Student: The target is an HTH domain-containing protein: MQPPLTRGQLKCLLMGVITQKAACEGIRGIDIASALGVSRASIRKILAILTEKGYLVHQKQQVYLLSDTGKEMIDRIFPLYEKIFCYFHQIVHLSEFDAREGALALVITLNEDNLKDLCKHL

The starting nanobody is: QVQLQESGGGLVQAGGSLRLSCAASGRTSIIRFMGWFRQAPGKEREFVTAINLLSGLTNYADSVKGRFTISRDNAKNTAYLQMNSLKPEDTAVYYCAGFRLDYTTGKIINIYWGQGTQVTVSS

Predicted starting complex, target first:
Amino acid sequence: MQPPLTRGQLKCLLMGVITQKAACEGIRGIDIASALGVSRASIRKILAILTEKGYLVHQKQQVYLLSDTGKEMIDRIFPLYEKIFCYFHQIVHLSEFDAREGALALVITLNEDNLKDLCKHL
Amino acid sequence: QVQLQESGGGLVQAGGSLRLSCAASGRTSIIRFMGWFRQAPGKEREFVTAINLLSGLTNYADSVKGRFTISRDNAKNTAYLQMNSLKPEDTAVYYCAGFRLDYTTGKIINIYWGQGTQVTVSS
């Protein structure tokens, strides 16, 4: 894998985008922790690492925004996630939870070329 | 683009309830949120509520928390707004919206509007 993120770090970044709320100031660690069913402390550590690696910018306390580098990665990867999620949820009729977890698992595991090839068939 | 077809609304007495619906059609994959804004006479359009179409997470303006509930049916590309315990100050034209957020600023971008539905709450 050429990207500098571990699978867990990438999953956390993607979940930050997935859990965004309208009229909120950014990505919140509490929303990520709730969505993944893990501790806030664990998410806080991962968000700090993502910030150190230059994917996030710490806005205030528990709020983060994507950096320009983070936005570039999300613009490239997130459409692949969305295509797989919609296929699982809307075509296969998996629950929202299973569709999300399945799509995340594929995106964090398969390389980008394989993901693009998969999405061509969806 | 995206077309939003609204239904519901009308006249109701204070304390009553109404349910609004908004069906999205066209290239619905380009929106990530659906929600409602409202505009009372002589005032600016204000955010009421929205739902993230991918996560199901919701957000509400403080003035409607606990009284309004947004939900969605992704199979029908439709959002619903259940409005309970209505007050005269809820009187407004309610506009369905479909939109995205800018990941770097958190600002709403690429917003599509419905035609608007009048809600009138009499005392």
């Amino acid at each position: 894998m050429q990207p500098p993120l571990t699978r867990g770090q990438l999953k956390c970044l993607l979940m930050g985008v997935i859990t965004q709320k309208a009229a909120c100031e950014g990505i919140r660690g509490i929303d990520i922790a709730s969505a993944l069913g893990v501790s806030r402390a664990s998410i806080r550590k991962i968000l700090a690492i993502l910030t150190e690696k230059g994917y996030l910018v710490h806005q205030k306390q528990q709020v983060y925004l994507l950096s320009d580098t983070g936005k570039e990665m999300i613009d490239r990867i997130f459409p692949l996630y969305e295509k797989i999620f919609c296929y699982f949820h809307q075509i296969v009729h998996l629950s929202e939870f299973d569709a999300r977890e399945g799509a995340l698992a594929l995106v964090i595991t398969l390389n980008e070329d394989n993901l693009k090839d998969l999405c061509k068939h969806l | 683009q995206v077309q939003l077809q609204e239904s519901g609304g009308g006249l109701v007495q204070a304390g009553g309830s109404l349910r609004l619906s908004c069906a999205a059609s066209g290239r619905t994959s380009i929106i990530r949120f659906m929600g409602w804004f409202r505009q009372a006479p002589g005032k600016e359009r204000e955010f009421v509520t929205a739902i993230n179409l991918l996560s199901g997470l919701t957000n509400y303006a403080d003035s409607v928390k606990g009284r309004f509930t947004i939900s969605r049916d992704n199979a029908k590309n439709t959002a619903y707004l259940q409005m309970n315990s209505l007050k005269p100050e809820d009187t407004a034209v309610y506009y369905c919206a479909g939109f995205r957020l800018d990941y770097t600023t958190g600002k709403i971008i690429n917003i599509y509007w419905g035609q608007g539905t009048q809600v009138t709450v009499s005392s």

Where do they meet?

Tutor: The site spans the target's helix and loop from Val17 to Ala23 and a helical surface around Phe78, Glu82 and Phe85. Numbering is sequential along each chain, with no antibody scheme. All structures and outcomes here are computed, not measured, and real binding may differ.

Student: What does the binder mutant Arg32Tyr/Leu101Pro do?

Tutor: It ranks worse than the start. In CDR1, Arg32 forms a salt bridge with target Glu82, which tyrosine cannot replace. In CDR3, Leu101 rests on target Gln20 and Ala22. Either mutation could be responsible.

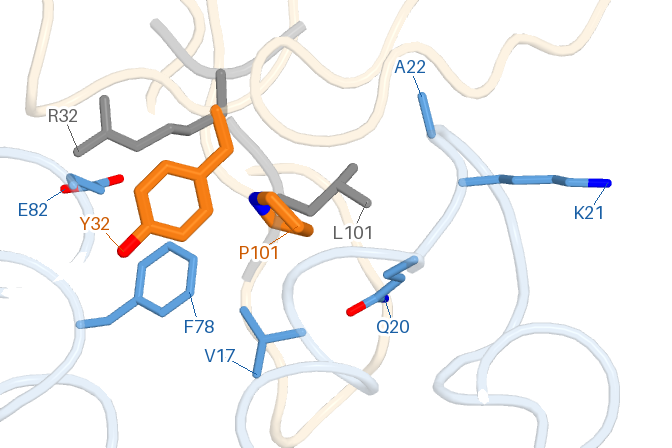
Arg32Tyr/Leu101Pro near target Gln20, Ala22 and Glu82, with old side chains gray, new ones orange and target residues blue. Each close-up shows one of several predicted models, with close polar atoms joined by dashes; some don't hold up in repeat predictions, and the text doesn't count them.

Student: And Leu54Tyr?

Tutor: This also ranks worse. Leu54, in CDR2, lies against target Phe78, Glu82 and Phe85. A hydroxyl may suit that largely hydrophobic patch poorly, though the mutant cannot be placed reliably.

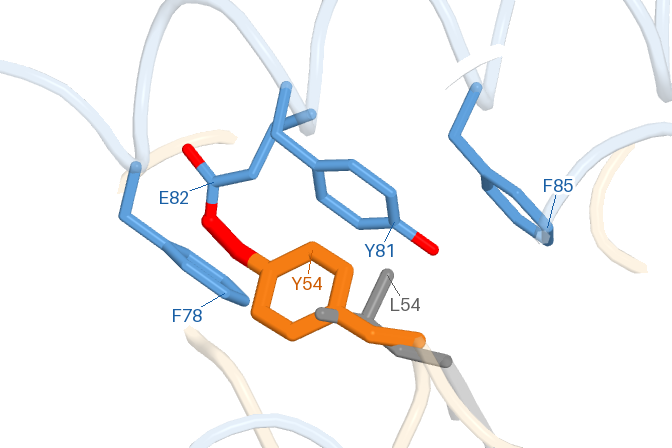
Leu54Tyr beside target Phe78, Glu82 and Phe85.

Student: What about Asn52Asp/Phe99Tyr?

Tutor: It ranks far worse. Asn52 in CDR2 hydrogen-bonds to the target backbone at Ile18 and Gln20, while Phe99 in CDR3 touches target Ala22. Aspartate lacks the amide's hydrogen-bond donor, a plausible cause, but the tyrosine may contribute.

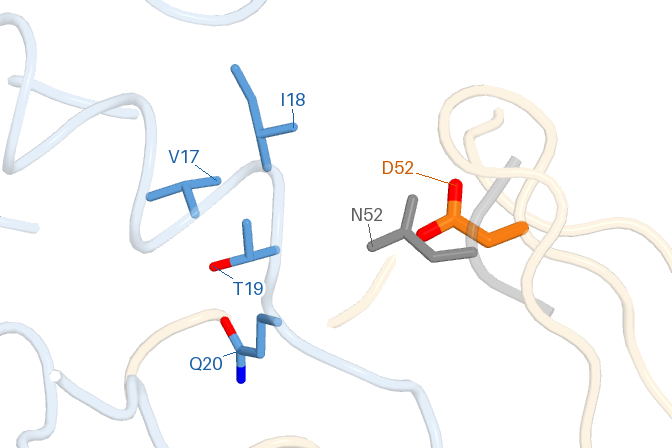
Asn52Asp beside target Ile18 and Gln20.

Student: How does Leu57Lys/Asn59His fare?

Tutor: Far worse than the start. Both original CDR2 residues contact target Lys21, and Asn59 also bonds to the backbone of target Ala22. The new lysine might repel Lys21, and histidine might miss that bond.

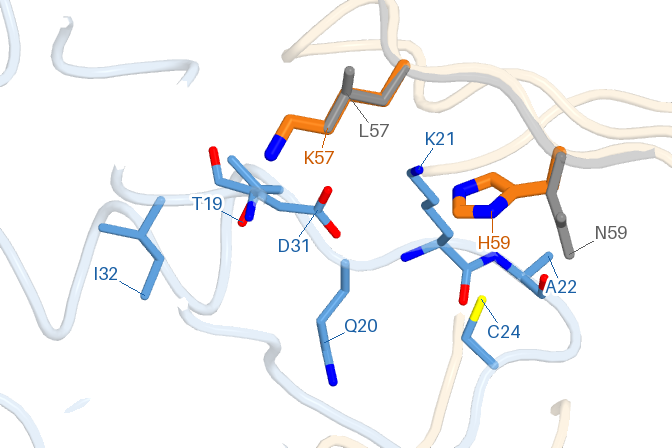
Leu57Lys/Asn59His laid onto the earlier pose, near target Thr19, Lys21 and Ala22.

Student: And Ser55Gly/Asp102Ser/Asn110Glu?

Tutor: That ranks worse. Ser55 in CDR2 touches target Ile18 and bonds to its backbone, using a side chain glycine lacks. In CDR3, Asp102 only grazes target Lys71 and Asn110 has no stable contact, so suspicion falls on the glycine.

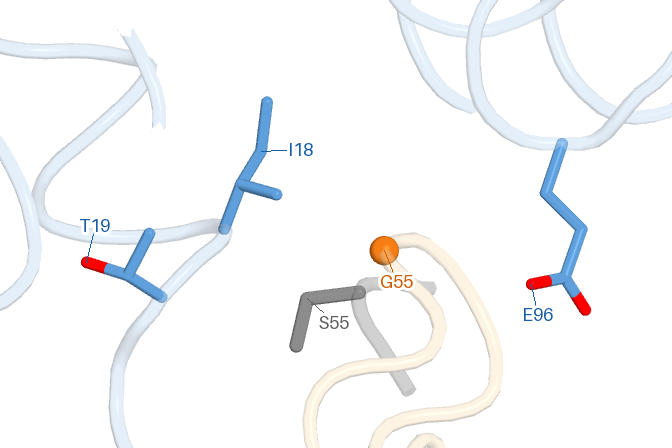
Ser55Gly near target Ile18, Thr19 and Glu96.

Student: What happens with Ala50Ile/Leu54Val?

Tutor: The ranking is far worse. Ala50 in CDR2 just reaches target Ala22, so isoleucine may crowd it, while the shorter valine may fall short of target Phe78 and Phe85.

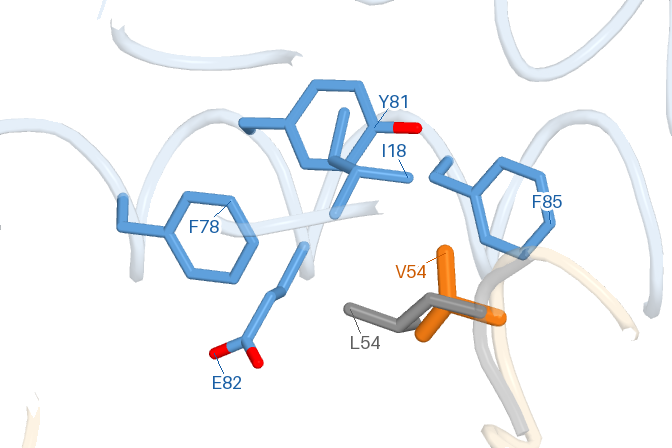
Leu54Val laid onto the earlier pose, near target Phe78, Glu82 and Phe85.

Student: What about Asn52Leu alone?

Tutor: Far worse, so the start remains the current lead. Leucine is similar in size to asparagine, but its side chain cannot bond to the backbone of target Ile18 and Gln20. As with aspartate, the missing amide seems to matter.

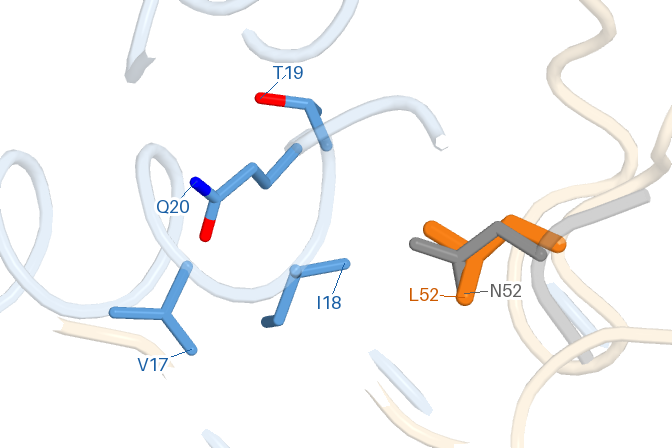
Asn52Leu beside target Ile18 and Gln20.

Student: And Asp102Ser alone?

Tutor: It ranks better and becomes the current lead. Where aspartate brushed target Lys71, Ser102 makes a backbone hydrogen bond to target Gln20. Binder Tyr103 gains one to Gln20 too and meets target Phe78, and binder Arg100 forms a salt bridge with target Glu82. Binder Leu101 loses target Ala22, and Tyr103 loses target Leu66. The small, neutral serine apparently lets CDR3 settle differently.

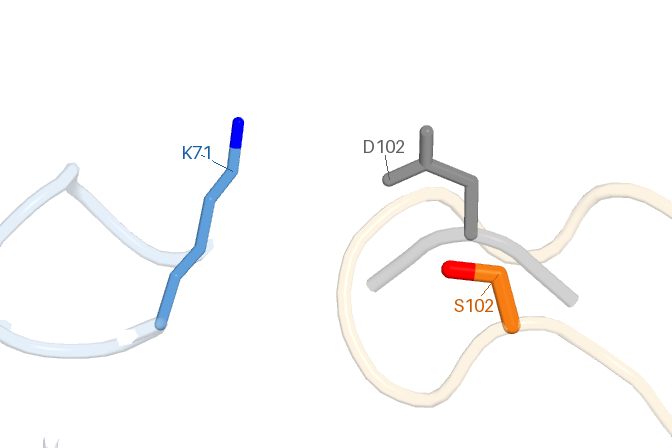
Asp102Ser near target Lys71.

Student: What does Phe33Leu/Leu53Pro/Thr104Val do to that lead?

Tutor: It ranks far worse. Binder Phe33 covers target Gln20 and Lys21, Leu53 skims target Glu96, and Thr104 meets target Leu66 and Lys71. The lost ring, constrained backbone or missing hydroxyl could each be the cause.

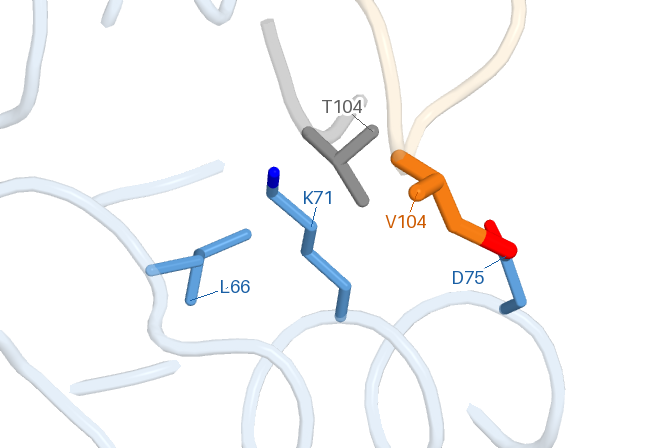
Thr104Val near target Leu66, Lys71 and Asp75.

Student: And Ile30Ser/Leu101Pro?

Tutor: Again far worse. Ile30 in CDR1 has no lasting contact, whereas Leu101 lies on target Gln20. Proline may distort CDR3, though there is no dependable pose to show it.

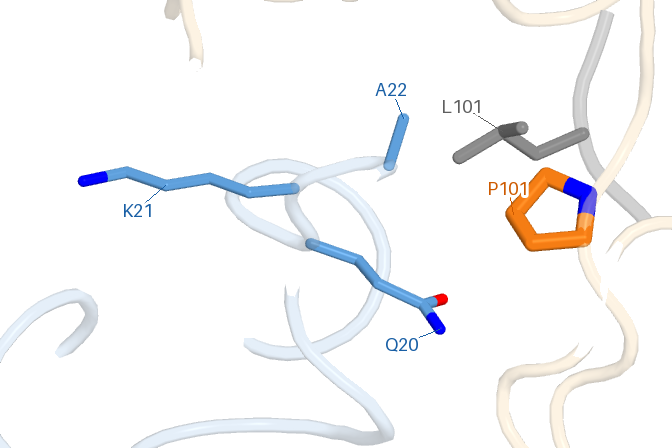
Leu101Pro near target Gln20, Lys21 and Ala22.

Student: How about Leu54Phe/Arg100Gly?

Tutor: This pair ranks far worse too. Leu54 sits against target Phe78 and Phe85, and binder Arg100 pairs with target Glu82. Glycine removes that charge and may loosen CDR3, but this mutant cannot separate the two mutations.

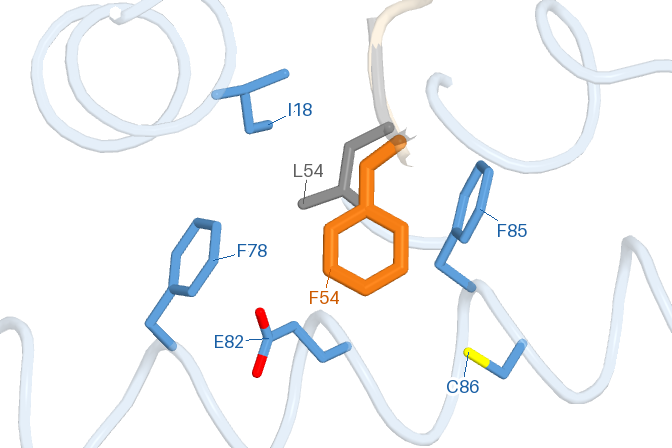
Leu54Phe among target Phe78, Glu82, Phe85 and Cys86.

Student: And Ile30Ser/Leu54Phe?

Tutor: It ranks better, and both mutations join Asp102Ser in the current lead. Position 30 still makes no stable contact. Phe54 keeps target Phe85 and trades Phe78 for Glu82 and Cys86, so the larger ring plausibly fills this surface better. That points to Leu101Pro and Arg100Gly as the likely problems in the previous two mutants.

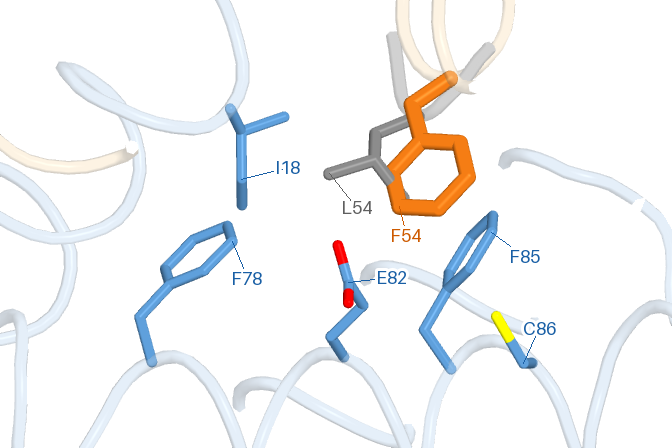
Leu54Phe beside target Phe78, Glu82, Phe85 and Cys86.

Student: What does Ser55Gly do by itself?

Tutor: It ranks far worse. Serine here lightly touches target Ile18 and Thr19, and glycine grazes Ile18 and Glu96. The larger changes lie elsewhere: binder Arg72 and Arg100 lose their salt bridges to target Glu96 and Glu82, and Ser102 loses its bond to target Gln20. New bonds from binder Phe54 to target Tyr81 and binder Asn74 to target His89 apparently don't compensate. A more flexible CDR2 may let the whole binder shift.

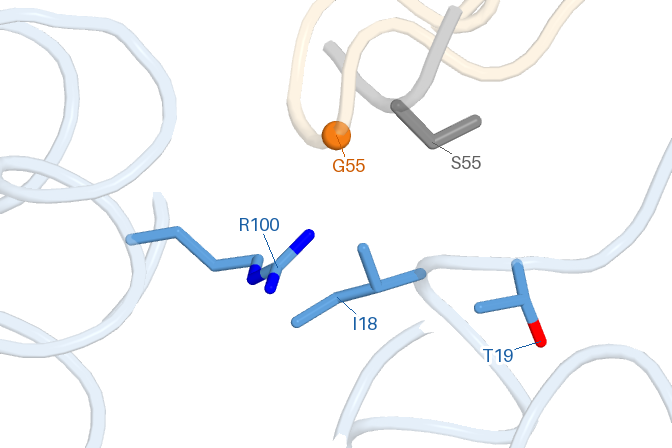
Ser55Gly near the target's Ile18, Thr19 and Arg100.

Student: And Arg32Glu/Phe99Tyr/Leu101Ser?

Tutor: Far worse than the current lead. Arg32Glu puts a like charge where target Glu82 had a salt-bridge partner. The other two mutations add polarity where the binder lies on target Gln20 and Ala22, so repulsion may be only part of the explanation.

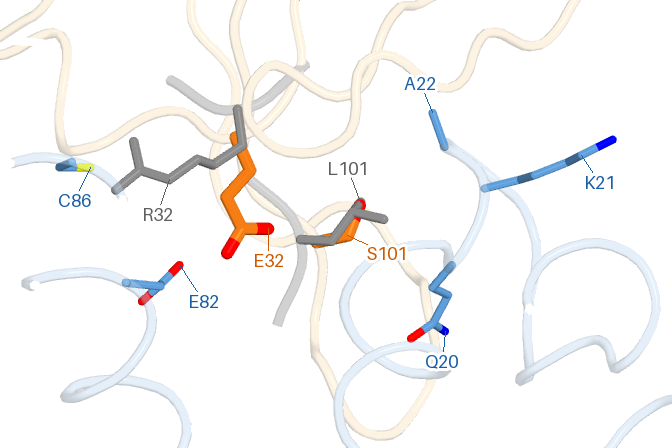
Arg32Glu/Leu101Ser near target Gln20, Ala22 and Glu82.

Student: What about Ser29Lys/Ser55Pro/Asn110Glu?

Tutor: It ranks far better, and all three are carried forward. Lys29 in CDR1 and Pro55 turn glancing contacts with target Gln90 and Ile18, respectively, into packing, while Glu110, like the asparagine, has no steady partner. Binder Phe54 leaves target Glu82 and gains His89 and Glu96. Proline may steady the turn that glycine loosens, though no mutant isolates its effect.

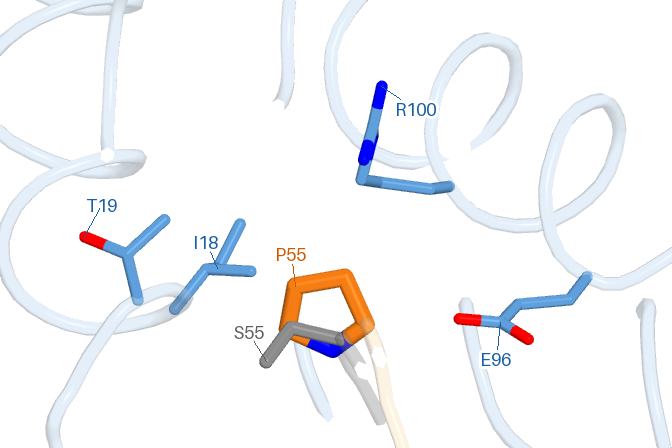
Ser55Pro near target Ile18, Thr19 and Glu96.

Student: And Leu101Gly/Tyr103Phe?

Tutor: That ranks far worse. Gly101 loses leucine's contact with target Gln20. Phe103 retains target Val17, Phe78 and the backbone bond to Gln20, and gains Ile74, but gives up Pro79 and Glu82, including tyrosine's hydrogen bond to the latter. Target Ala22 also switches from binder Phe47 to Phe33. Both the leucine and the hydroxyl may matter.

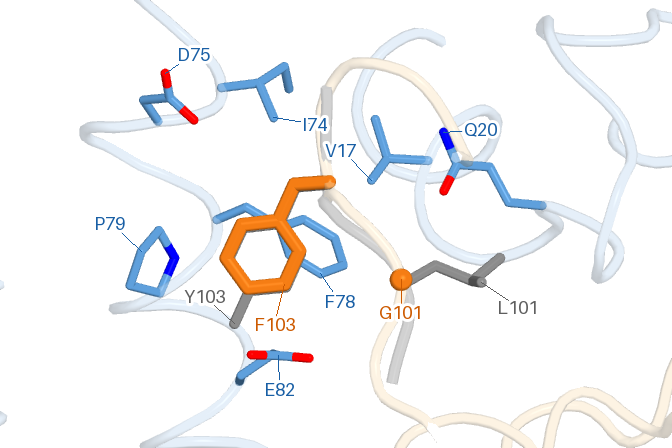
Leu101Gly/Tyr103Phe near target Val17, Gln20, Phe78 and Glu82.

Student: Which design is best overall?

Tutor: Ser29Lys/Ile30Ser/Leu54Phe/Ser55Pro/Asp102Ser/Asn110Glu ranks far better than the start and has a confidently predicted interface. Its sequence is: QVQLQESGGGLVQAGGSLRLSCAASGRTKSIRFMGWFRQAPGKEREFVTAINLFPGLTNYADSVKGRFTISRDNAKNTAYLQMNSLKPEDTAVYYCAGFRLSYTTGKIIEIYWGQGTQVTVSS

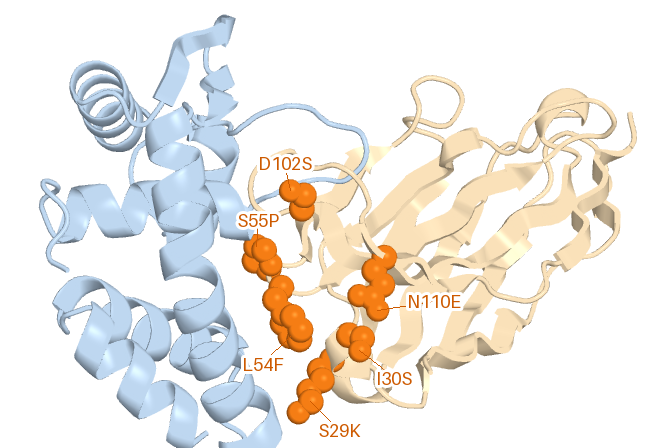
The final complex, with the target pale blue, the binder pale orange and side chains that differ from the start as orange spheres.

Student: So what does this target want from a binder?

Tutor: The predictions favor amides at binder positions 52 and 59 to bond with the target backbone between Ile18 and Ala23, surrounded by the binder's hydrophobic Phe33, Phe47, Leu57, Phe99 and Leu101. They favor binder Arg32, Arg100 and Tyr103 around target Glu82, and framework Arg72 opposite target Glu96. Serine is preferred at binder position 102. Phenylalanine at 54, proline at 55 and lysine at 29 also look suitable, though each helps only as part of a combined mutant here.

The clearest things to avoid in the binder are leucine at 52, tyrosine at 54 and glycine at 55. With less certainty, the combined mutants also argue against replacing Arg32, Arg100, Leu101 or Tyr103.